Interviewer: The target is a LytTr DNA-binding domain from Eubacteriales.

Target sequence: MKDEKYIPVICGKEAAKVKVSDVVMVMKDKRKLRIVTDKKEYDYYERMERVEPFLDSRFFCCLKGCYINMEKVVSMTDQMIYFDNGFKFGLGRQNFIRARQRYKLYLKKTEINEKKACNCKQNSI

Starting minibinder: QMSDEEQEQKISFLHFRVPARTGSDLAVVRALRRLLREQKFSPKIRRFALRLIRRLLRLDRERRAQ

The two are predicted to dock like this:
Amino acid sequence: MKDEKYIPVICGKEAAKVKVSDVVMVMKDKRKLRIVTDKKEYDYYERMERVEPFLDSRFFCCLKGCYINMEKVVSMTDQMIYFDNGFKFGLGRQNFIRARQRYKLYLKKTEINEKKACNCKQNSI
Amino acid sequence: QMSDEEQEQKISFLHFRVPARTGSDLAVVRALRRLLREQKFSPKIRRFALRLIRRLLRLDRERRAQ
């Protein structure tokens, strides 16, 4: 069992722990870092390097300064990434091809783990 | 002179800079068109931006038709 990681966010008068599994995207634009979650967005002064250690294998750097959570992706088509919170994000062709390939591998790994879990139940009789 | 990667980032990050959470695909289209008028982009990046505009306009039409 793994404890869920939290990203500490301190922006002005607000301080919060942001559950990593709720994170959809993390974007860095100049001095501002934006963390998009299922419930709200955090937009504050921070370095990406301070947040990167909290991003696990579900996250993929699809563009410089941008991580996406593959667990939150619904589909990738026509150079657009669609997330389960309704957000849409466009990528250049080469970055999109790379992201889609990584997403296919993520989906295959998820399917393999489902098959292993099912087989283990059957064999344990 | 900005690299293609930096130019792509600028185009892609318009979602981050457009303030409305109303999901207005048209607001992003307007911002993209303005950016293309104000700055010079490589032909490759310009094609990406125009493709993105066309896709957003299609999504807006499909949403309104429902």

All structures and outcomes here are computed predictions, not laboratory measurements. What does L52->F do in the binder's third helix?

Designer: It scores below the starting design, which remains our template, the best design so far. Leucine rests against target M80, and phenylalanine keeps that contact while also reaching target G90. The ring may be too bulky to sit comfortably there.

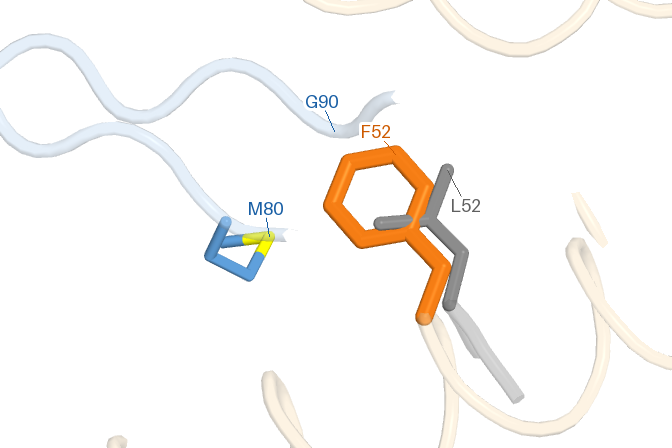
L52->F beside target M80 and G90, with the old side chain gray, the new one orange and target residues blue. The close-ups each come from a single predicted structure, whose polar contacts are dashed; the text goes by what most predictions agree on, which may be fewer bonds.

Interviewer: What about F13->R, in the first helix?

Designer: Predicted affinity is lower. Phenylalanine covers a largely nonpolar patch formed by target M27, D29, L63, C66 and F89. Arginine trades that packing for hydrogen bonds to the backbone of target K28 and K64, which apparently do not compensate.

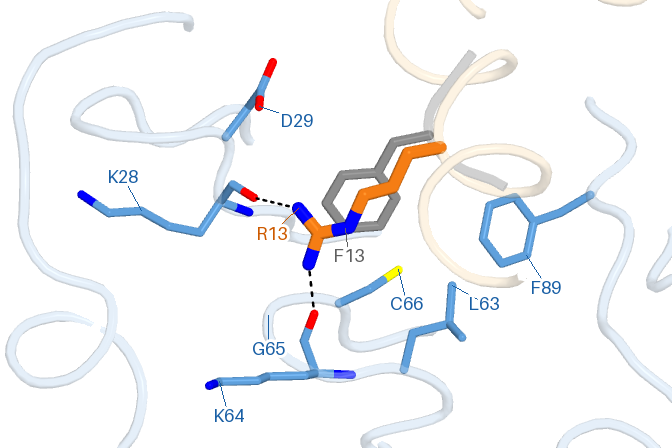
F13->R among target K28, D29, L63, K64, C66 and F89.

Interviewer: And F16->W, a turn further along?

Designer: It scores about level with the template, so F16 stays. Phenylalanine lies against target M27, while tryptophan also spreads over target M25, R34, V36, F87 and F89. There seems to be room for the larger ring, but the contacts don't explain why it brings no gain.

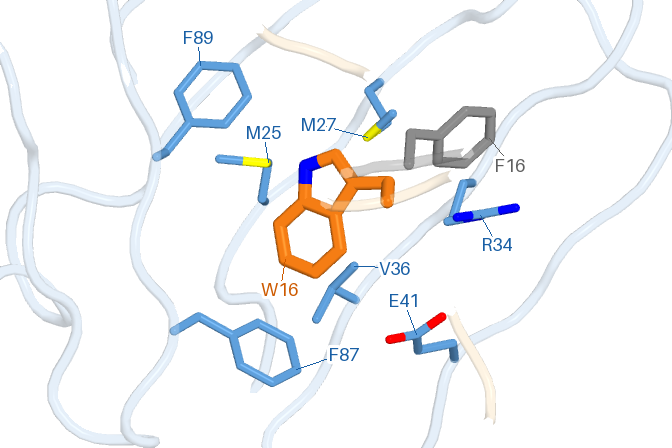
F16->W with target M25, M27, R34, V36, F87 and F89.

Interviewer: How does F48->S fare in the third helix?

Designer: The modelled interface deteriorates sharply. The ring lies across target G90, L91 and G92, where the glycines leave the backbone accessible to a flat side chain. Serine instead hydrogen-bonds to target Q79 and the R93 backbone, and binder E8 and S12 switch backbone partners. Losing the ring seems to shift the first helix too.

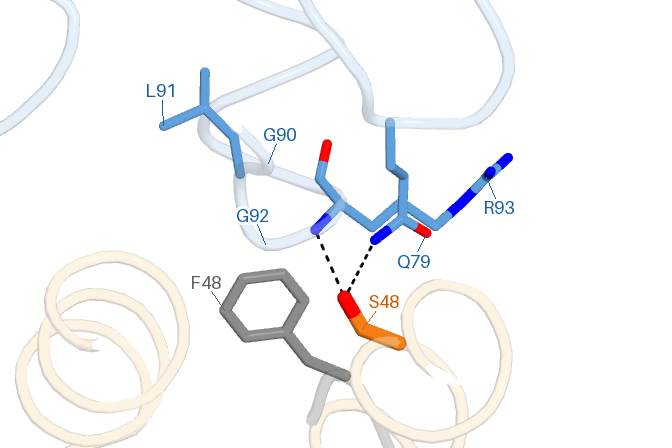
F48->S near target Q79 and G90 through R93.

Interviewer: What happens with E5->S, near the binder's amino terminus?

Designer: That design is far inferior by the score. E5 only grazes target K64, yet with serine the binder has no reliable predicted placement. Glutamate's charge or its greater tendency to form a helix could matter, but so light a contact doesn't explain the loss.

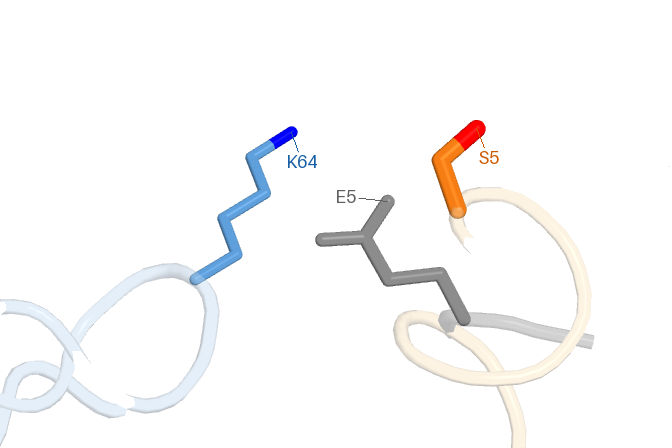
E5->S near target K64, with the variant laid onto the template's pose.

Interviewer: And L56->H, in the third helix?

Designer: The modelled interface improves, and this becomes the template. Both side chains merely brush target M80 and K88, so the differences lie elsewhere. Binder H15 gains contact with target M80, and binder R17 with target R34, despite their like charges. Binder H15 and F16 each lose a hydrogen bond, and the salt bridge from binder D25 to target K88 opens. The benefit may come from how the neighbours settle.

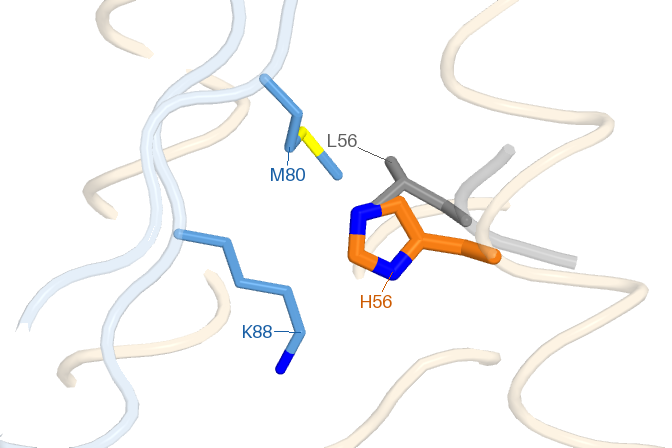
L56->H beside target M80 and K88.

Interviewer: With H56 in place, what does E8->F do?

Designer: Predicted affinity is much lower. From the first helix, glutamate touches target L63 and G92 and hydrogen-bonds to target N95 and the G92 backbone. Phenylalanine keeps only the packing against G92. Its ring cannot replace those hydrogen bonds, which probably anchor this end of the helix.

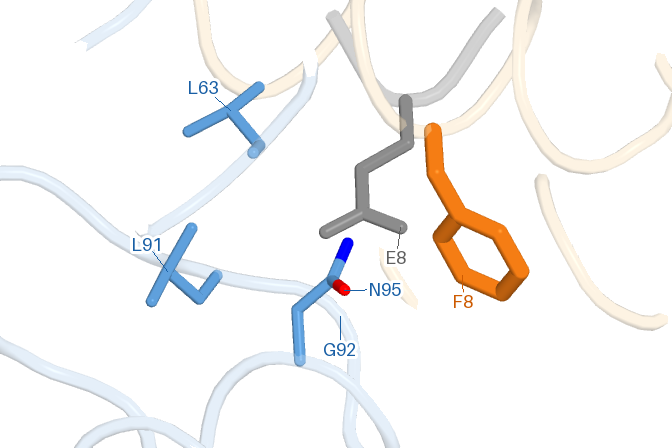
E8->F with target L63, L91, G92 and N95.

Interviewer: How does F13->R behave on this template?

Designer: It scores below this one too. Arginine again bonds to the backbone of target K28 and K64, and now keeps contact with target M27, but gives up the ring's packing against target D29, C66 and F89. Both backgrounds suggest that this patch prefers a nonpolar ring.

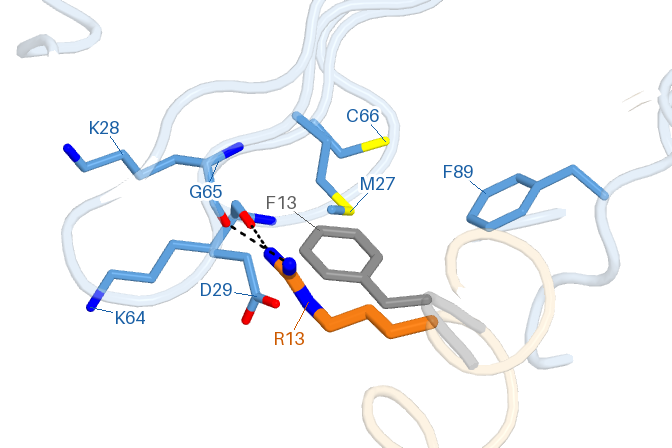
F13->R among target M27, K28, D29, K64, C66 and F89.

Interviewer: What comes of H15->Q, also in the first helix?

Designer: The design is inferior by the score. Glutamine preserves the hydrogen bond to the target G90 backbone and the contact with target F89, but lacks histidine's packing against target M80 and K88. The position seems to benefit from a ring's surface as well as a polar group.

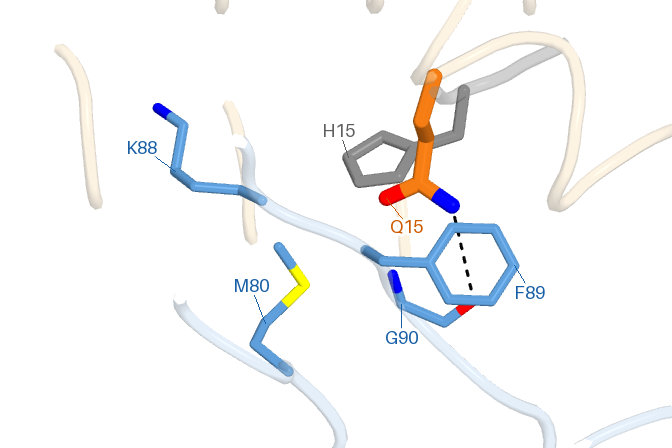
H15->Q with target M80, K88, F89 and G90.

Interviewer: And R51->L, in the third helix?

Designer: Predicted affinity is essentially unchanged, and R51 stays. Either side chain leans on target Q79. Leucine removes a positive charge near target R93, but binder R55 loses its hydrogen bond to target Y82, so gains and losses may cancel.

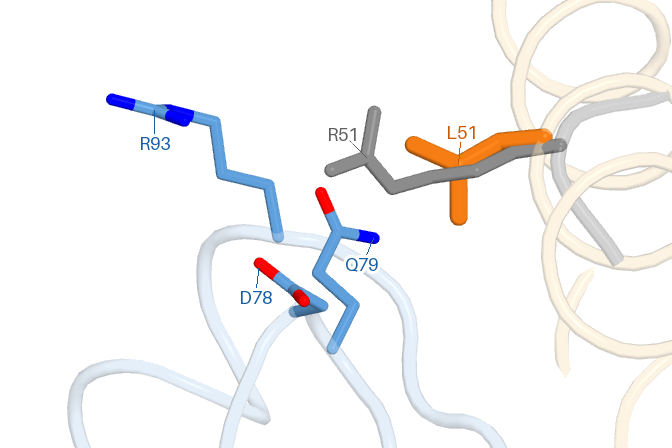
R51->L near target D78, Q79 and R93.

Interviewer: What does E6->D do in the first helix?

Designer: It scores far below the template. E6 has no lasting contact with the target, yet the aspartate design finds no dependable pose. The contacts offer no explanation. Aspartate keeps the charge but is less favorable in helices, which might unsettle this one.

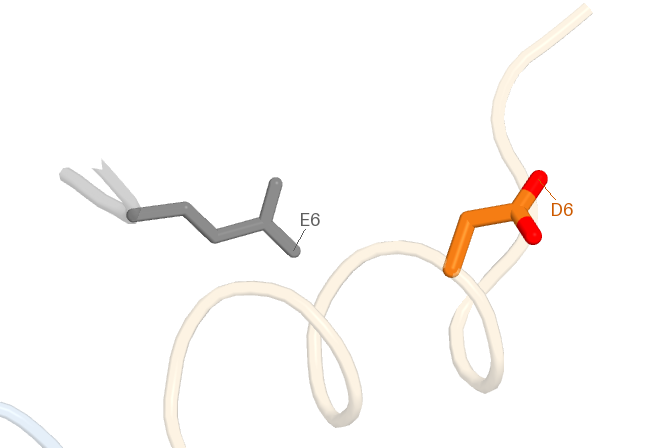
E6->D laid onto the template's pose, with no target residue close enough to draw.

Interviewer: How about S12->N, in the middle of that helix?

Designer: The modelled interface deteriorates markedly. Serine sits against target F89 and hydrogen-bonds to the target G90 backbone. Asparagine touches target L63 and F89 but loses the bond, while binder E5, E8 and F13 each lose a packing contact. A small side chain probably lets the helix lie closer.

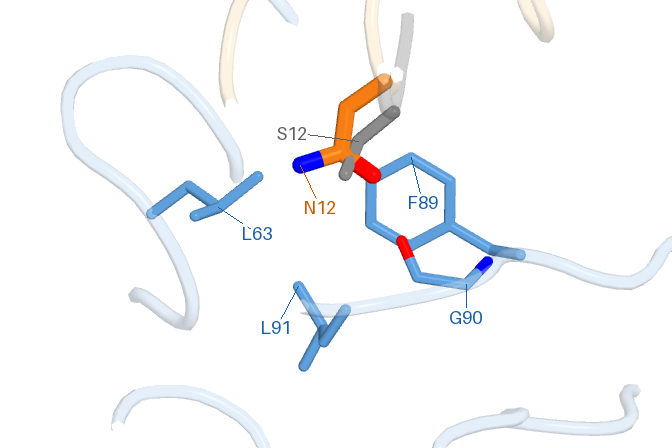
S12->N beside target L63, F89, G90 and L91.

Interviewer: What is the result of H56->F?

Designer: Predicted affinity is lower. Phenylalanine presses more fully against target M80 and K88 than histidine does, but binder H15 loses its own contact with M80. The new ring may compete with its neighbour for that surface.

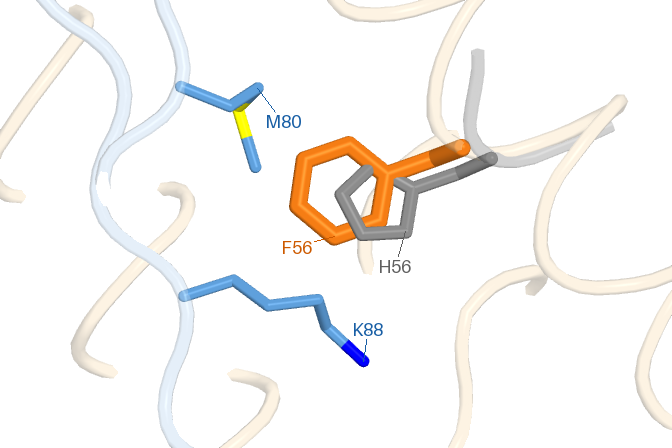
H56->F with target M80 and K88.

Interviewer: And H56->M?

Designer: By the score, it is greatly inferior. Methionine, like histidine, only skims target M80 and K88, while binder H15 moves its hydrogen bond from the backbone of target G90 to that of K88. Histidine thus scores above all three nonpolar residues seen at 56, perhaps through its influence on H15.

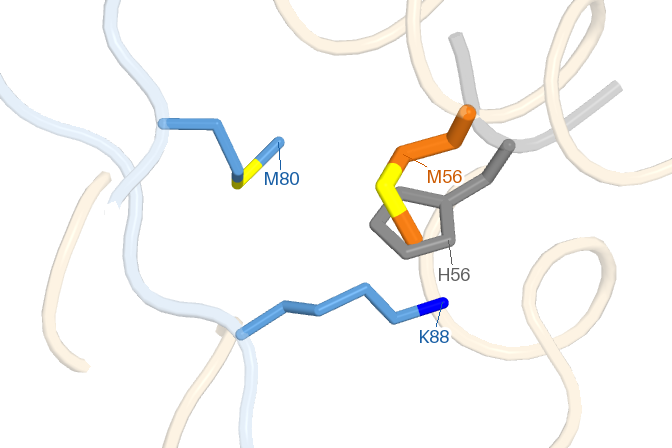
H56->M with target M80 and K88.

Interviewer: What does P19->F do, late in the first helix?

Designer: Predicted affinity is higher, and the mutation joins H56 in the template. Proline makes no consistent contact, whereas phenylalanine lies against target K88, whose long hydrocarbon stem can suit a ring. Binder A20 also reaches target F87, and binder D25 regains its salt bridge to K88, although that bridge returns in several inferior designs too. Removing proline may also steady the helix.

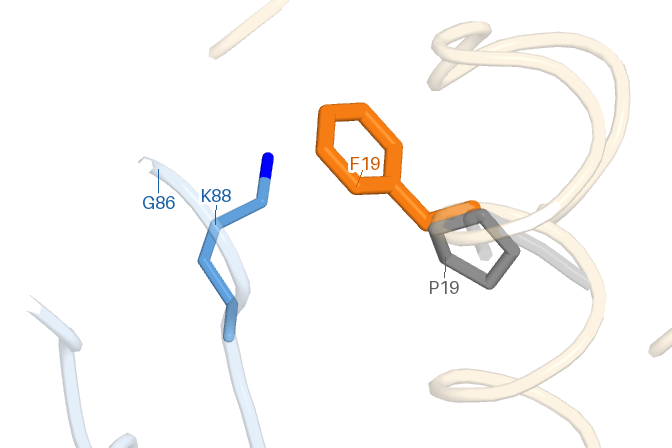
P19->F near target G86 and K88.

Interviewer: On that template, how does F48->K fare?

Designer: It scores far below it. The ring's packing across target G90, L91 and G92 gives way to a design that cannot be placed with confidence. Together with the serine result, this suggests that the stretch needs a broad nonpolar face.

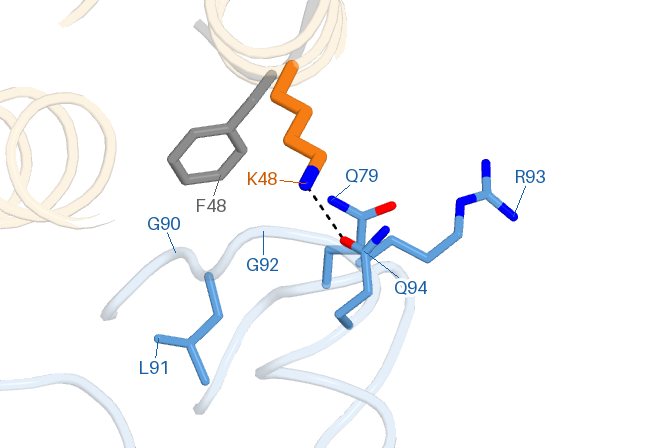
F48->K with target Q79 and G90 through Q94.

Interviewer: What about L52->Y?

Designer: The modelled interface deteriorates severely. Tyrosine abandons leucine's contact with target M80, touching target G90 and bonding to the target L91 backbone instead. Binder H15 and F48 both lose their hold on G90. Both aromatic replacements at 52 reach that glycine, so they may crowd an occupied site.

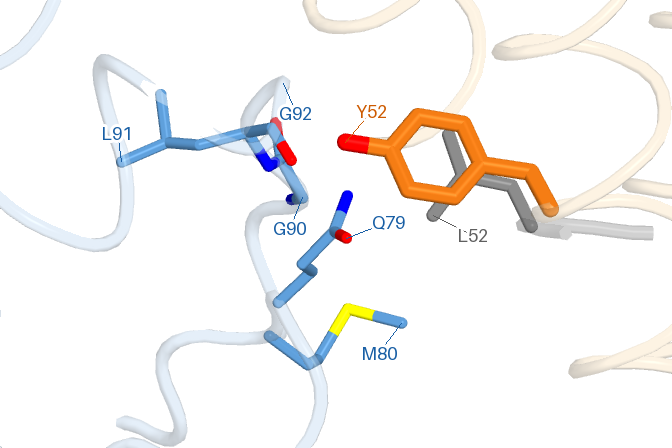
L52->Y among target Q79, M80, G90, L91 and G92.

Interviewer: And F19->L?

Designer: Predicted affinity is far lower, so F19 stays. Leucine loses the contact with target K88 and finds no stable substitute, and binder E5, Q9 and F13 lose contacts further up the helix. Since leucine forms helices readily, the benefit of F19 probably depends on its ring and not just on removing proline.

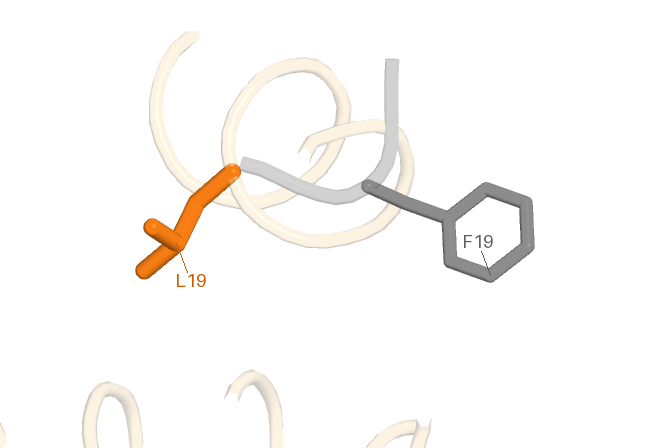
F19->L with the old binder laid onto the new pose and no target residue close enough to draw.

Interviewer: Which design is best overall?

Designer: The one carrying L56->H + P19->F. It scores far above the start, and its interface is predicted with confidence.

Its sequence: QMSDEEQEQKISFLHFRVFARTGSDLAVVRALRRLLREQKFSPKIRRFALRLIRRHLRLDRERRAQ

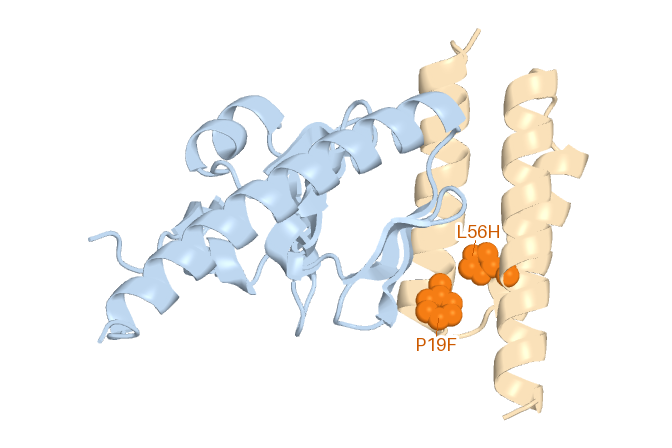
The final complex, with the target pale blue, the binder pale orange and binder F19 and H56 as orange spheres.

Interviewer: So what does this target want from a binder?

Designer: The predictions favor nonpolar packing around a few precise hydrogen bonds. In the binder's first helix, that means phenylalanine at 13 over target M27, C66 and F89, either phenylalanine or tryptophan at 16, and a ring at 19 against target K88. Binder E8, the small S12 and H15 supply hydrogen bonds to the target backbone at G90 and G92, with E8 also reaching target N95.

In the third helix, they favor phenylalanine at 48 across target G90 to G92, leucine at 52 against target M80, and histidine at 56. Position 51 accepts arginine or leucine. Binder R55 forms a salt bridge with target D78, though no mutation tests its value.

They disfavor polar replacements for the rings at 13 and 48, aromatic bulk at 8 or 52, and a larger residue at 12. They also favor keeping binder E5 and E6, whose replacement greatly lowers predicted affinity even where they have little or no contact with the target.